The binder covers a surface of Endonuclease 8 1 made largely of loops and strands, where arginine and lysine side chains lie alongside an exposed leucine and tyrosine. All structures and changes in binding described here are computed predictions, not measurements.

Target sequence: MPEGHTLHRLAGLHHELFAGRRVRVASPQGRFATSASLLDGSVLERAEAHGKHLFHHYGPDRVVHVHLGLYGTFSQSELPVTEPRGQVRMRIVGETHWADLRGPTACELLTGEEVAALRARLGPDPLRADADPERAWARISRSRSSIAALLMDQEVLAGVGNVYRAEVLFRHGIPPRTPGRELAREQWELIWADLVELMADGVRVGRIDTVRPEHTPEATGRPPRQDRHGGEVYVYRRAGMPCLVCGTPVATADLAGRKLYWCPTCQPG

Starting binder, an acidic miniprotein of 82 residues: MSSDEDLARFEEEIEELLEEIKDEGEALEEENPDLTEVPVWAELPPDSTDLRDLRFVIEFEFPSGVITFHFDNFEELKDAFQ

The two are predicted to dock like this:
């Protein structure tokens, strides 16, 4: 599942490939056909992300909102176009590239007011300049829900998925079941600052690397990660493997249907 | 508990397998210079909101063409990767 850094990468790429030029817009599967016809031949002005939501602006009241969800994809290729493969919700064709959207949970043409309303319901996004971490803290500090649940709640904090959740809690020694109201403000400030840096690095390099320099394969003499689940991480999908810091087997459990990963020694609770 | 928790668990299983397939595809691309991309995606039929109706596609892209594998549901996909 894409986390918010992936959506910011996608928005940046779409801005690079399409912004400032007329594009052809179609809906090969048909479910976006009316909206596509209204946009076809228009200038895509800019692309941006908020959390796991992508926005293509064609004007102040003509914004395409995309939410990929669990299984959606938005891929691009150099011209010429090929026949649509699979259920393509939206195809965009620019001067050098084209892109196909498949399987989104949302693909809709919104007014500026509707975009503002949607974004008002989302938590702050660590990758946005307009993010206000106090909005997230206000929700976290009063909640009896676990910090693990709160970090995944997109109305509390936008763009954080299971990888960044697991890793930031490990990096700051926080037990995942700590109630939000029991979290110190100083811990939240460290989490937020760390998310800003980690997610910005994820945008830059295209993978999630969370392991600190002193714990890398080079620094410790361990072999590099072999399983290709992205970058070097401390706990995410490492259940049963030795913690990179202390050797305790990484624990896993279900929380609200999603898997937790943590080191019980480094995150005592 | 609730059908919402059961749905979340199923979503987690799907996510894990899709991530695993994508990671293996990247490894294959690095090991096989003729293989340019291994995209994977899923989609619901237009008239469904039930995740059990998800269909999956994996493609192996070469300069000479594309080999496409279709899976009618998650169990078929999972069985292919067991």
């Amino acid at each position: 599942m894409p986390e918010g850094h992936t959506l910011h990468r996608l928005a940046g790429l779409h801005h690079e490939l399409f912004a400032g030029r007329r594009v052809r817009v179609a809906s090969p599967q048909g479910r976006f056909a009316t909206s596509a016809s209204l946009l076809d031949g228009s200038v895509l002005e800019r692309a941006e992300a908020h959390g796991k939501h992508l926005f293509h602006h064609y004007g102040p009241d003509r914004v395409v909102h995309v939410h990929l969800g669990l299984y959606g994809t938005f891929s691009q290729s150099e011209l010429p176009v090929t026949e649509p493969r699979g259920q393509v919700r939206m195809r965009i064709v620019g001067e050098t590239h084209w892109a196909d959207l498949r399987g989104p949970t949302a693909c809709e043409l919104l007014t500026g007011e509707e975009v503002a309303a949607l974004r008002a319901r989302l938590g702050p996004d660590p990758l946005r300049a307009d993010a206000d971490p106090e909005r997230a803290w206000a929700r976290i500090s009063r909640s009896r829900s676990s910090i693990a649940a709160l970090l995944m709640d997109q109305e509390v904090l936008a763009g954080v998925g299971n990888v960044y959740r697991a890793e930031v809690l490990f990096r700051h020694g926080i037990p995942p079941r700590t109630p939000g109201r029991e979290l110190a403000r100083e811990q939240w400030e460290l989490i937020w600052a760390d998310l800003v840096e980690l997610m910005a690095d994820g945008v830059r390099v295209g993978r999630i690397d969370t392991v600190r320099p002193e714990h890398t394969p080079e620094a410790t003499g361990r072999p590099p990660r072999q399983d290709r689940h992205g970058g070097e991480v401390y706990v995410y999908r490492r259940a049963g493997m030795p913690c990179l810091v202390c050797g305790t087997p990484v624990a896993t459990a279900d929380l609200a249907g999603r898997k937790l990963y943590w080191c019980p020694t480094c995150q005592p609770g | 508990m609730s059908s919402d928790e059961d749905l979340a668990r199923f979503e987690e299983e799907i996510e894990e397998l899709l991530e695993e397939i994508k990671d293996e595809g990247e490894a294959l691309e690095e090991e096989n210079p003729d293989l340019t991309e291994v995209p994977v995606w899923a989609e619901l039929p237009p008239d469904s909101t039930d995740l059990r109706d998800l269909r999956f596609v994996i493609e192996f892209e070469f300069p000479s063409g594309v080999i496409t594998f279709h899976f009618d549901n998650f169990e078929e996909l999972k069985d292919a990767f067991q």

Each mutant is built from, and compared with, the best design so far, called the incumbent. Swaps are carried forward only where stated.

Glu12Asp shortens a side chain in the binder's first helix that forms a salt bridge with target Arg258 and a hydrogen bond to the backbone of target Lys259. The predicted affinity roughly equals the incumbent's. Asp12 still rests against Arg258 but makes neither polar contact, so their loss appears to cost little here.

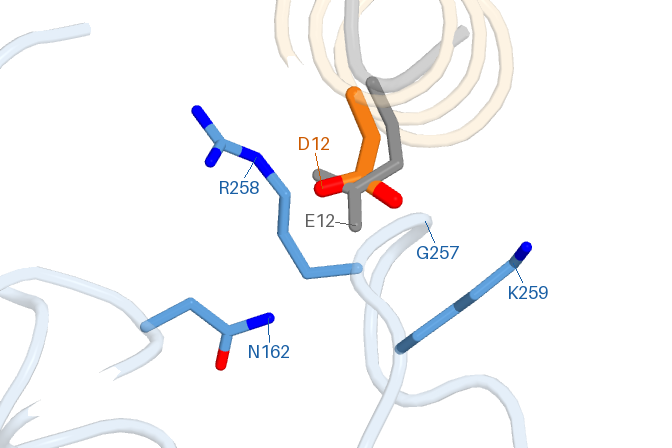
Glu12Asp, with the old side chain gray, the new one orange, and target Asn162, Gly257, Arg258 and Lys259 blue. Each close-up shows one of several predicted models, with close polar atoms joined by dashes; some don't hold up in repeat predictions, and the text doesn't count them.

Glu15Gln neutralizes a helix residue that pairs with target Arg258, lies against target Leu70 and hydrogen-bonds to the backbone of target Met1. This mutant is predicted to be a weaker binder than the incumbent. Its placement is uncertain, but since glutamine is nearly the same size, the missing charge is the likely cause.

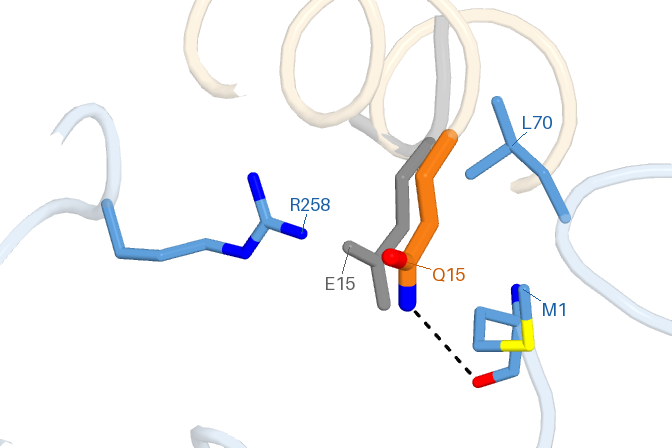
Glu15Gln with target Met1, Leu70 and Arg258.

Glu43Gly alters a residue in the binder's first strand that touches target Gln87 and hydrogen-bonds to its backbone. Modelled binding deteriorates relative to the incumbent. No reliable complex emerges; glycine may both give up the contact and loosen the strand.

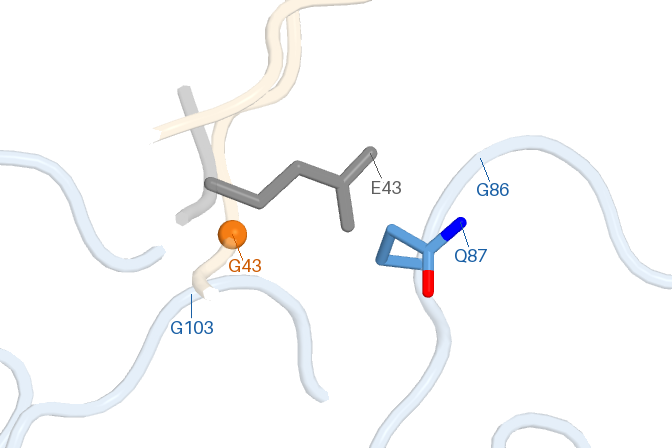
Glu43Gly with target Gly86, Gln87 and Gly103.

Glu16Arg+Glu61Ala replaces the salt-bridge partners of target Lys259 and Arg85, in the binder's first helix and second strand respectively. Once these swaps are made, the predicted interaction is undermined. The new contacts cannot be assigned. Repulsion from Lys259 or loss of the Arg85 pairing could each contribute.

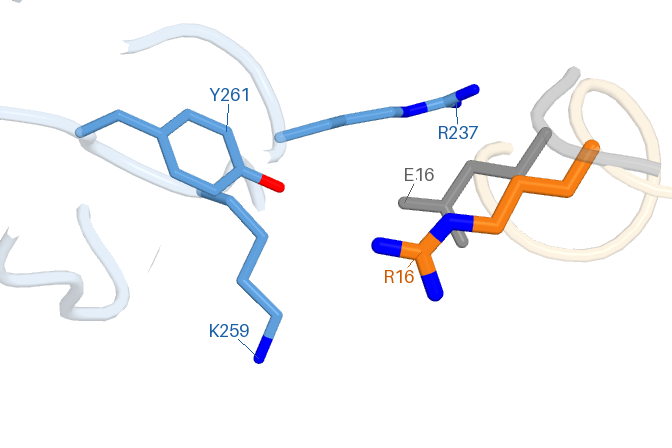
Glu16Arg with target Arg237, Lys259 and Tyr261.

Ala8Thr enlarges a helix residue that sits against target Gly257. The computed interface is plausibly less stable than the incumbent's. The binding geometry is unresolved, but a β-branched side chain may crowd the target loop and suits a helix less well than alanine.

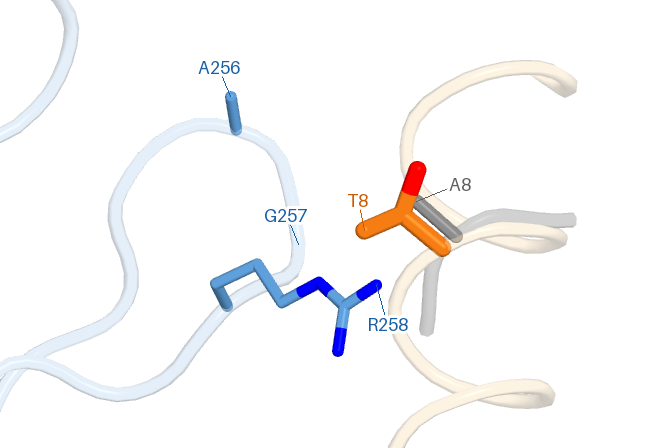
Ala8Thr with target Ala256, Gly257 and Arg258.

Glu11Asn changes a helix residue that leans on target Leu70. The predicted affinity trails the incumbent's. With no dependable structure, the cause can only be inferred: asparagine has less reach, no charge and a lower helix propensity.

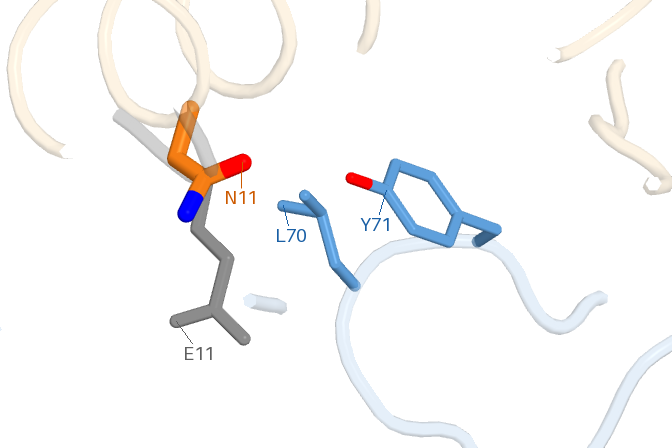
Glu11Asn with target Leu70 and Tyr71.

Ala8Glu+Leu18Ile alters the helix residues touching target Gly257 and Tyr71, respectively. The mutant is expected to be a weaker binder than the incumbent, and it cannot be placed with confidence. Crowding at binder position 8 would agree with Ala8Thr, although isoleucine might also fit the tyrosine ring poorly.

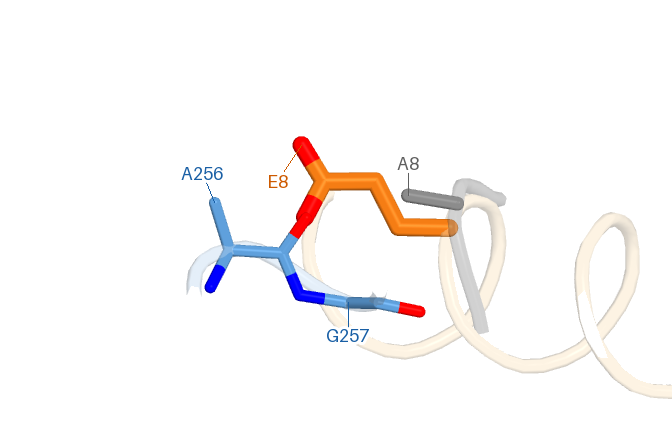
Ala8Glu laid onto the earlier design's pose, with target Ala256 and Gly257.

Glu16Arg+Glu30Gln reverses the charge paired with target Lys259 and neutralizes a helix residue that has no persistent target contact. Predicted binding deteriorates versus the incumbent. The complex is again ill defined. Both mutants carrying Arg16 fare worse, which suggests repulsion from this basic patch, though neither isolates that swap.

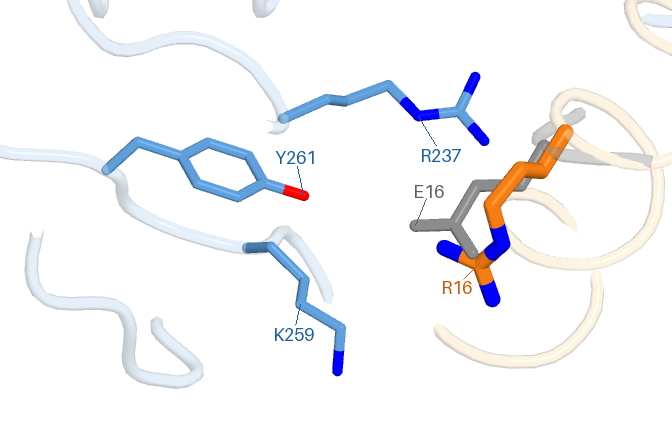
Glu16Arg with target Arg237, Lys259 and Tyr261.

Pro46Thr replaces a binder loop residue that only grazes target Arg31. With this swap, the modelled interaction is preserved at about the incumbent's level. Thr46 makes equally slight contact, consistent with a peripheral position.

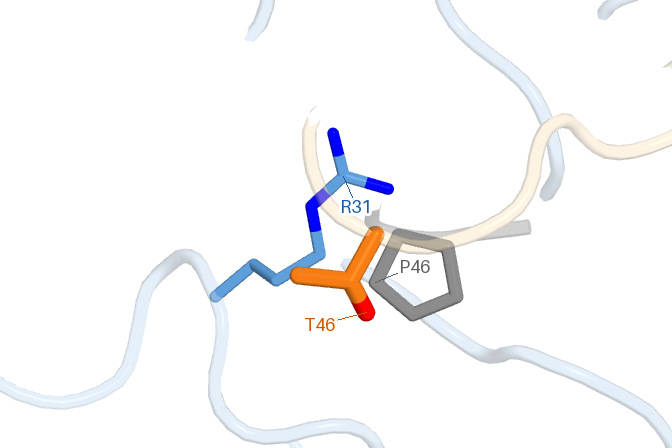
Pro46Thr with target Arg31.

Glu37Lys reverses the charge of a binder loop residue with no lasting hold on the target. The predicted interface is plausibly more stable, and this mutant becomes the incumbent. Lys37 hydrogen-bonds to target Ser77, while binder Trp41 gains contact with target Arg85. The long, hydrogen-donating lysine seems to extend the interface onto a target strand, and either contact may contribute.

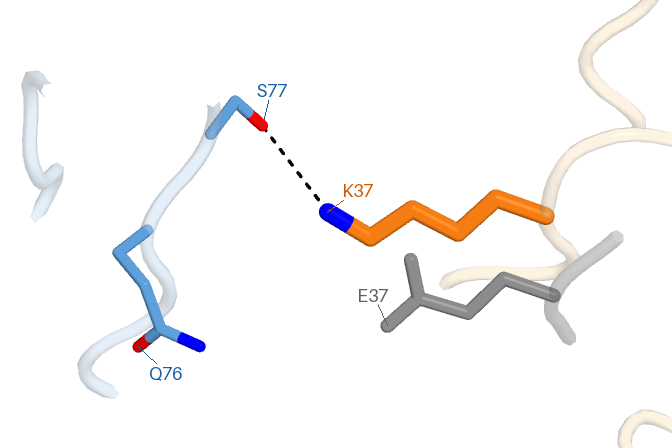
Glu37Lys with target Gln76 and Ser77.

Glu24Arg reverses a helix charge that, in the new incumbent, pairs with target Arg228. The computed affinity about matches the incumbent's. Arg24 finds no regular partner, binder Glu26 settles against target His229, and binder Asp23 comes near the like-charged target Asp227. The salt bridge may be dispensable, or its loss may be offset by the new packing.

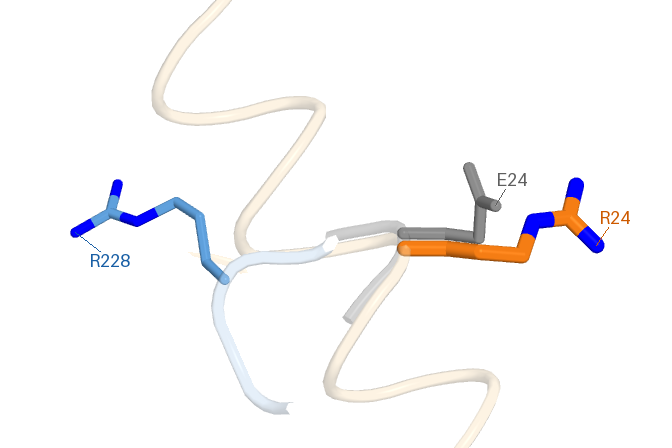
Glu24Arg with target Arg228.

Trp41Met+Leu51Phe replaces a strand tryptophan lying against target Arg85, Gly86 and Arg102, and a loop leucine touching target Leu70. The mutant is predicted to be a far weaker binder than the incumbent. No trustworthy arrangement is found. Methionine lacks the flat ring that suits arginine packing, and phenylalanine may crowd Leu70, but the effects cannot be separated.

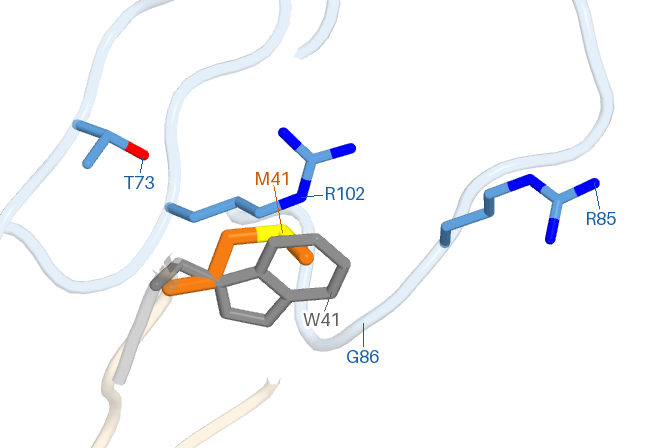
Trp41Met with target Thr73, Arg85, Gly86 and Arg102.

Glu15Trp+Glu61Tyr puts aromatic rings in place of the acids paired with target Arg258 and Arg85; binder Glu15 also bonds to the backbone of target Met1. Computed binding deteriorates sharply versus the incumbent. The new contacts are unknown. Lost charge pairing would fit the earlier mutants at both positions, and added bulk may compound it.

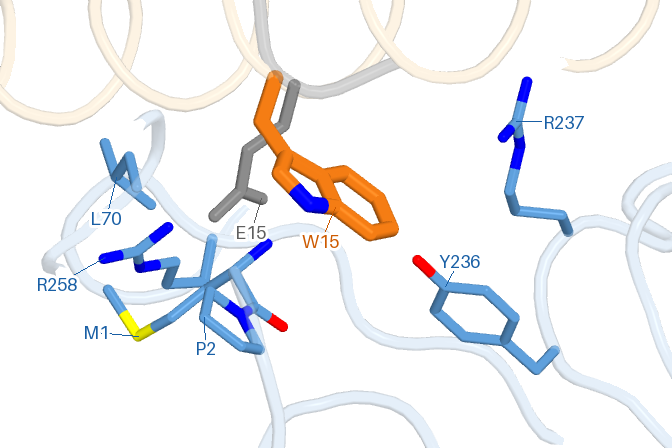
Glu15Trp with target Met1, Leu70, Tyr236, Arg237 and Arg258.

Glu20Asp+Leu44Met changes a helix residue and a loop residue that, in the incumbent, merely brush target His229 and Tyr71, respectively. Once both swaps are made, the predicted interaction is greatly strengthened, and they join Lys37 in a new incumbent. Asp20 forms a salt bridge with target Arg237, as Glu20 does in the starting design, whereas Met44 still only skims Tyr71. Binder Glu12 gains a hydrogen bond to target Asn162, binder Glu43 meets target Gly86, and binder Glu24 loses its pairing with target Arg228. The shorter acid may seat the helix better against Arg237, but neither swap is tested alone.

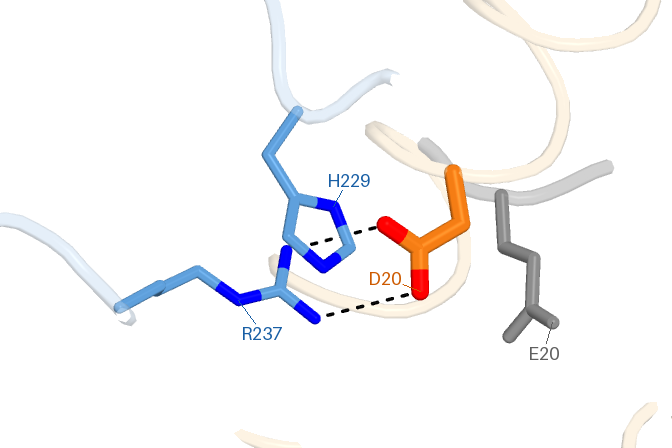
Glu20Asp with target His229 and Arg237.

Val66Asp places an acid in the binder's third strand, where valine has only marginal contact with target Arg85. The modelled interface is plausibly much less stable than the incumbent's. Asp66 nevertheless forms a salt bridge with Arg85, and binder Asp23 gains a hydrogen bond to the backbone of target His229. These contacts do not explain the result. Aspartate is a poor strand former and may destabilize the binder's own sheet.

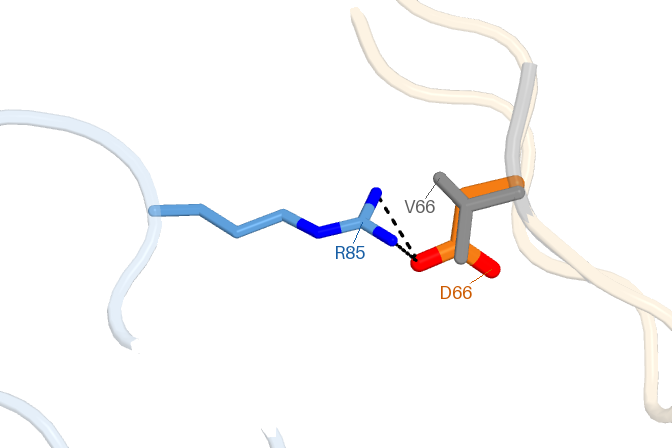
Val66Asp with target Arg85.

Trp41Tyr shrinks the aromatic side chain that spans target Arg85, Gly86 and Arg102. The predicted affinity falls short of the incumbent's. Tyr41 retains only the Arg102 contact, although binder Glu15 now lies against target Met1. The breadth of the indole ring probably matters, a reading that also fits the mutant containing Met41.

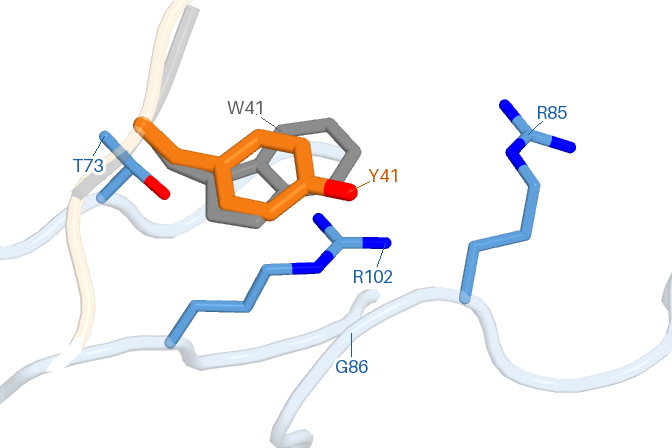
Trp41Tyr with target Thr73, Arg85, Gly86 and Arg102.

The best design overall carries Glu20Asp+Glu37Lys+Leu44Met. It is predicted to bind far better than the starting design, and its interface is modelled with confidence.

Final sequence: MSSDEDLARFEEEIEELLEDIKDEGEALEEENPDLTKVPVWAEMPPDSTDLRDLRFVIEFEFPSGVITFHFDNFEELKDAFQ

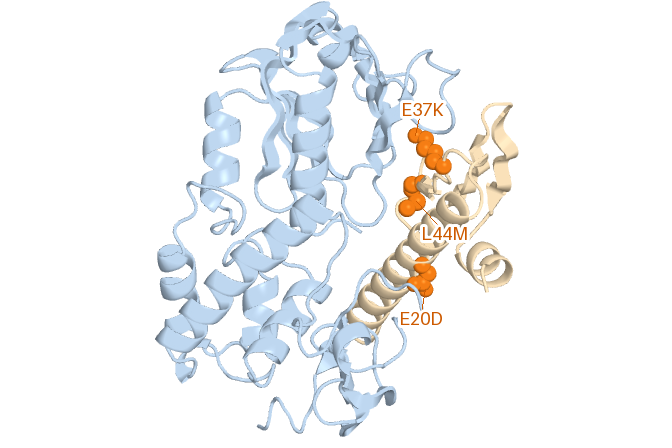
The final complex, with the target pale blue, the binder pale orange and the side chains that differ from the start as orange spheres.

The predictions favor an acidic helix laid along the target's basic residues: binder Glu12 and Glu15 at target Arg258, Glu16 at target Lys259, and Glu19 and Asp20 at target Arg237, with Arg9 making the reverse pairing to target Asp254. Position 12 also tolerates aspartate, and Asp20 is supported only in combination with Met44. Binder position 8 appears to need a small side chain against target Gly257. Nonpolar binder residues cover the hydrophobic patch, Ile14 and Leu51 on target Leu70, and Leu18, Ala42 and Leu54 on target Tyr71.

Beyond the helix, the predictions favor tryptophan at binder position 41 across target Arg85 and Arg102, glutamate at 43 beside target Gln87, acids at 59 and 61 facing target Arg85, and lysine at 37 reaching target Gln76 and Ser77. They disfavor neutralizing binder Glu15, shortening Glu11 to asparagine, enlarging Ala8, shrinking Trp41 and, probably, placing a positive charge at position 16. They also weigh against glycine at 43 and aspartate at 66 in the binder's strands, even though the latter offers a new salt bridge.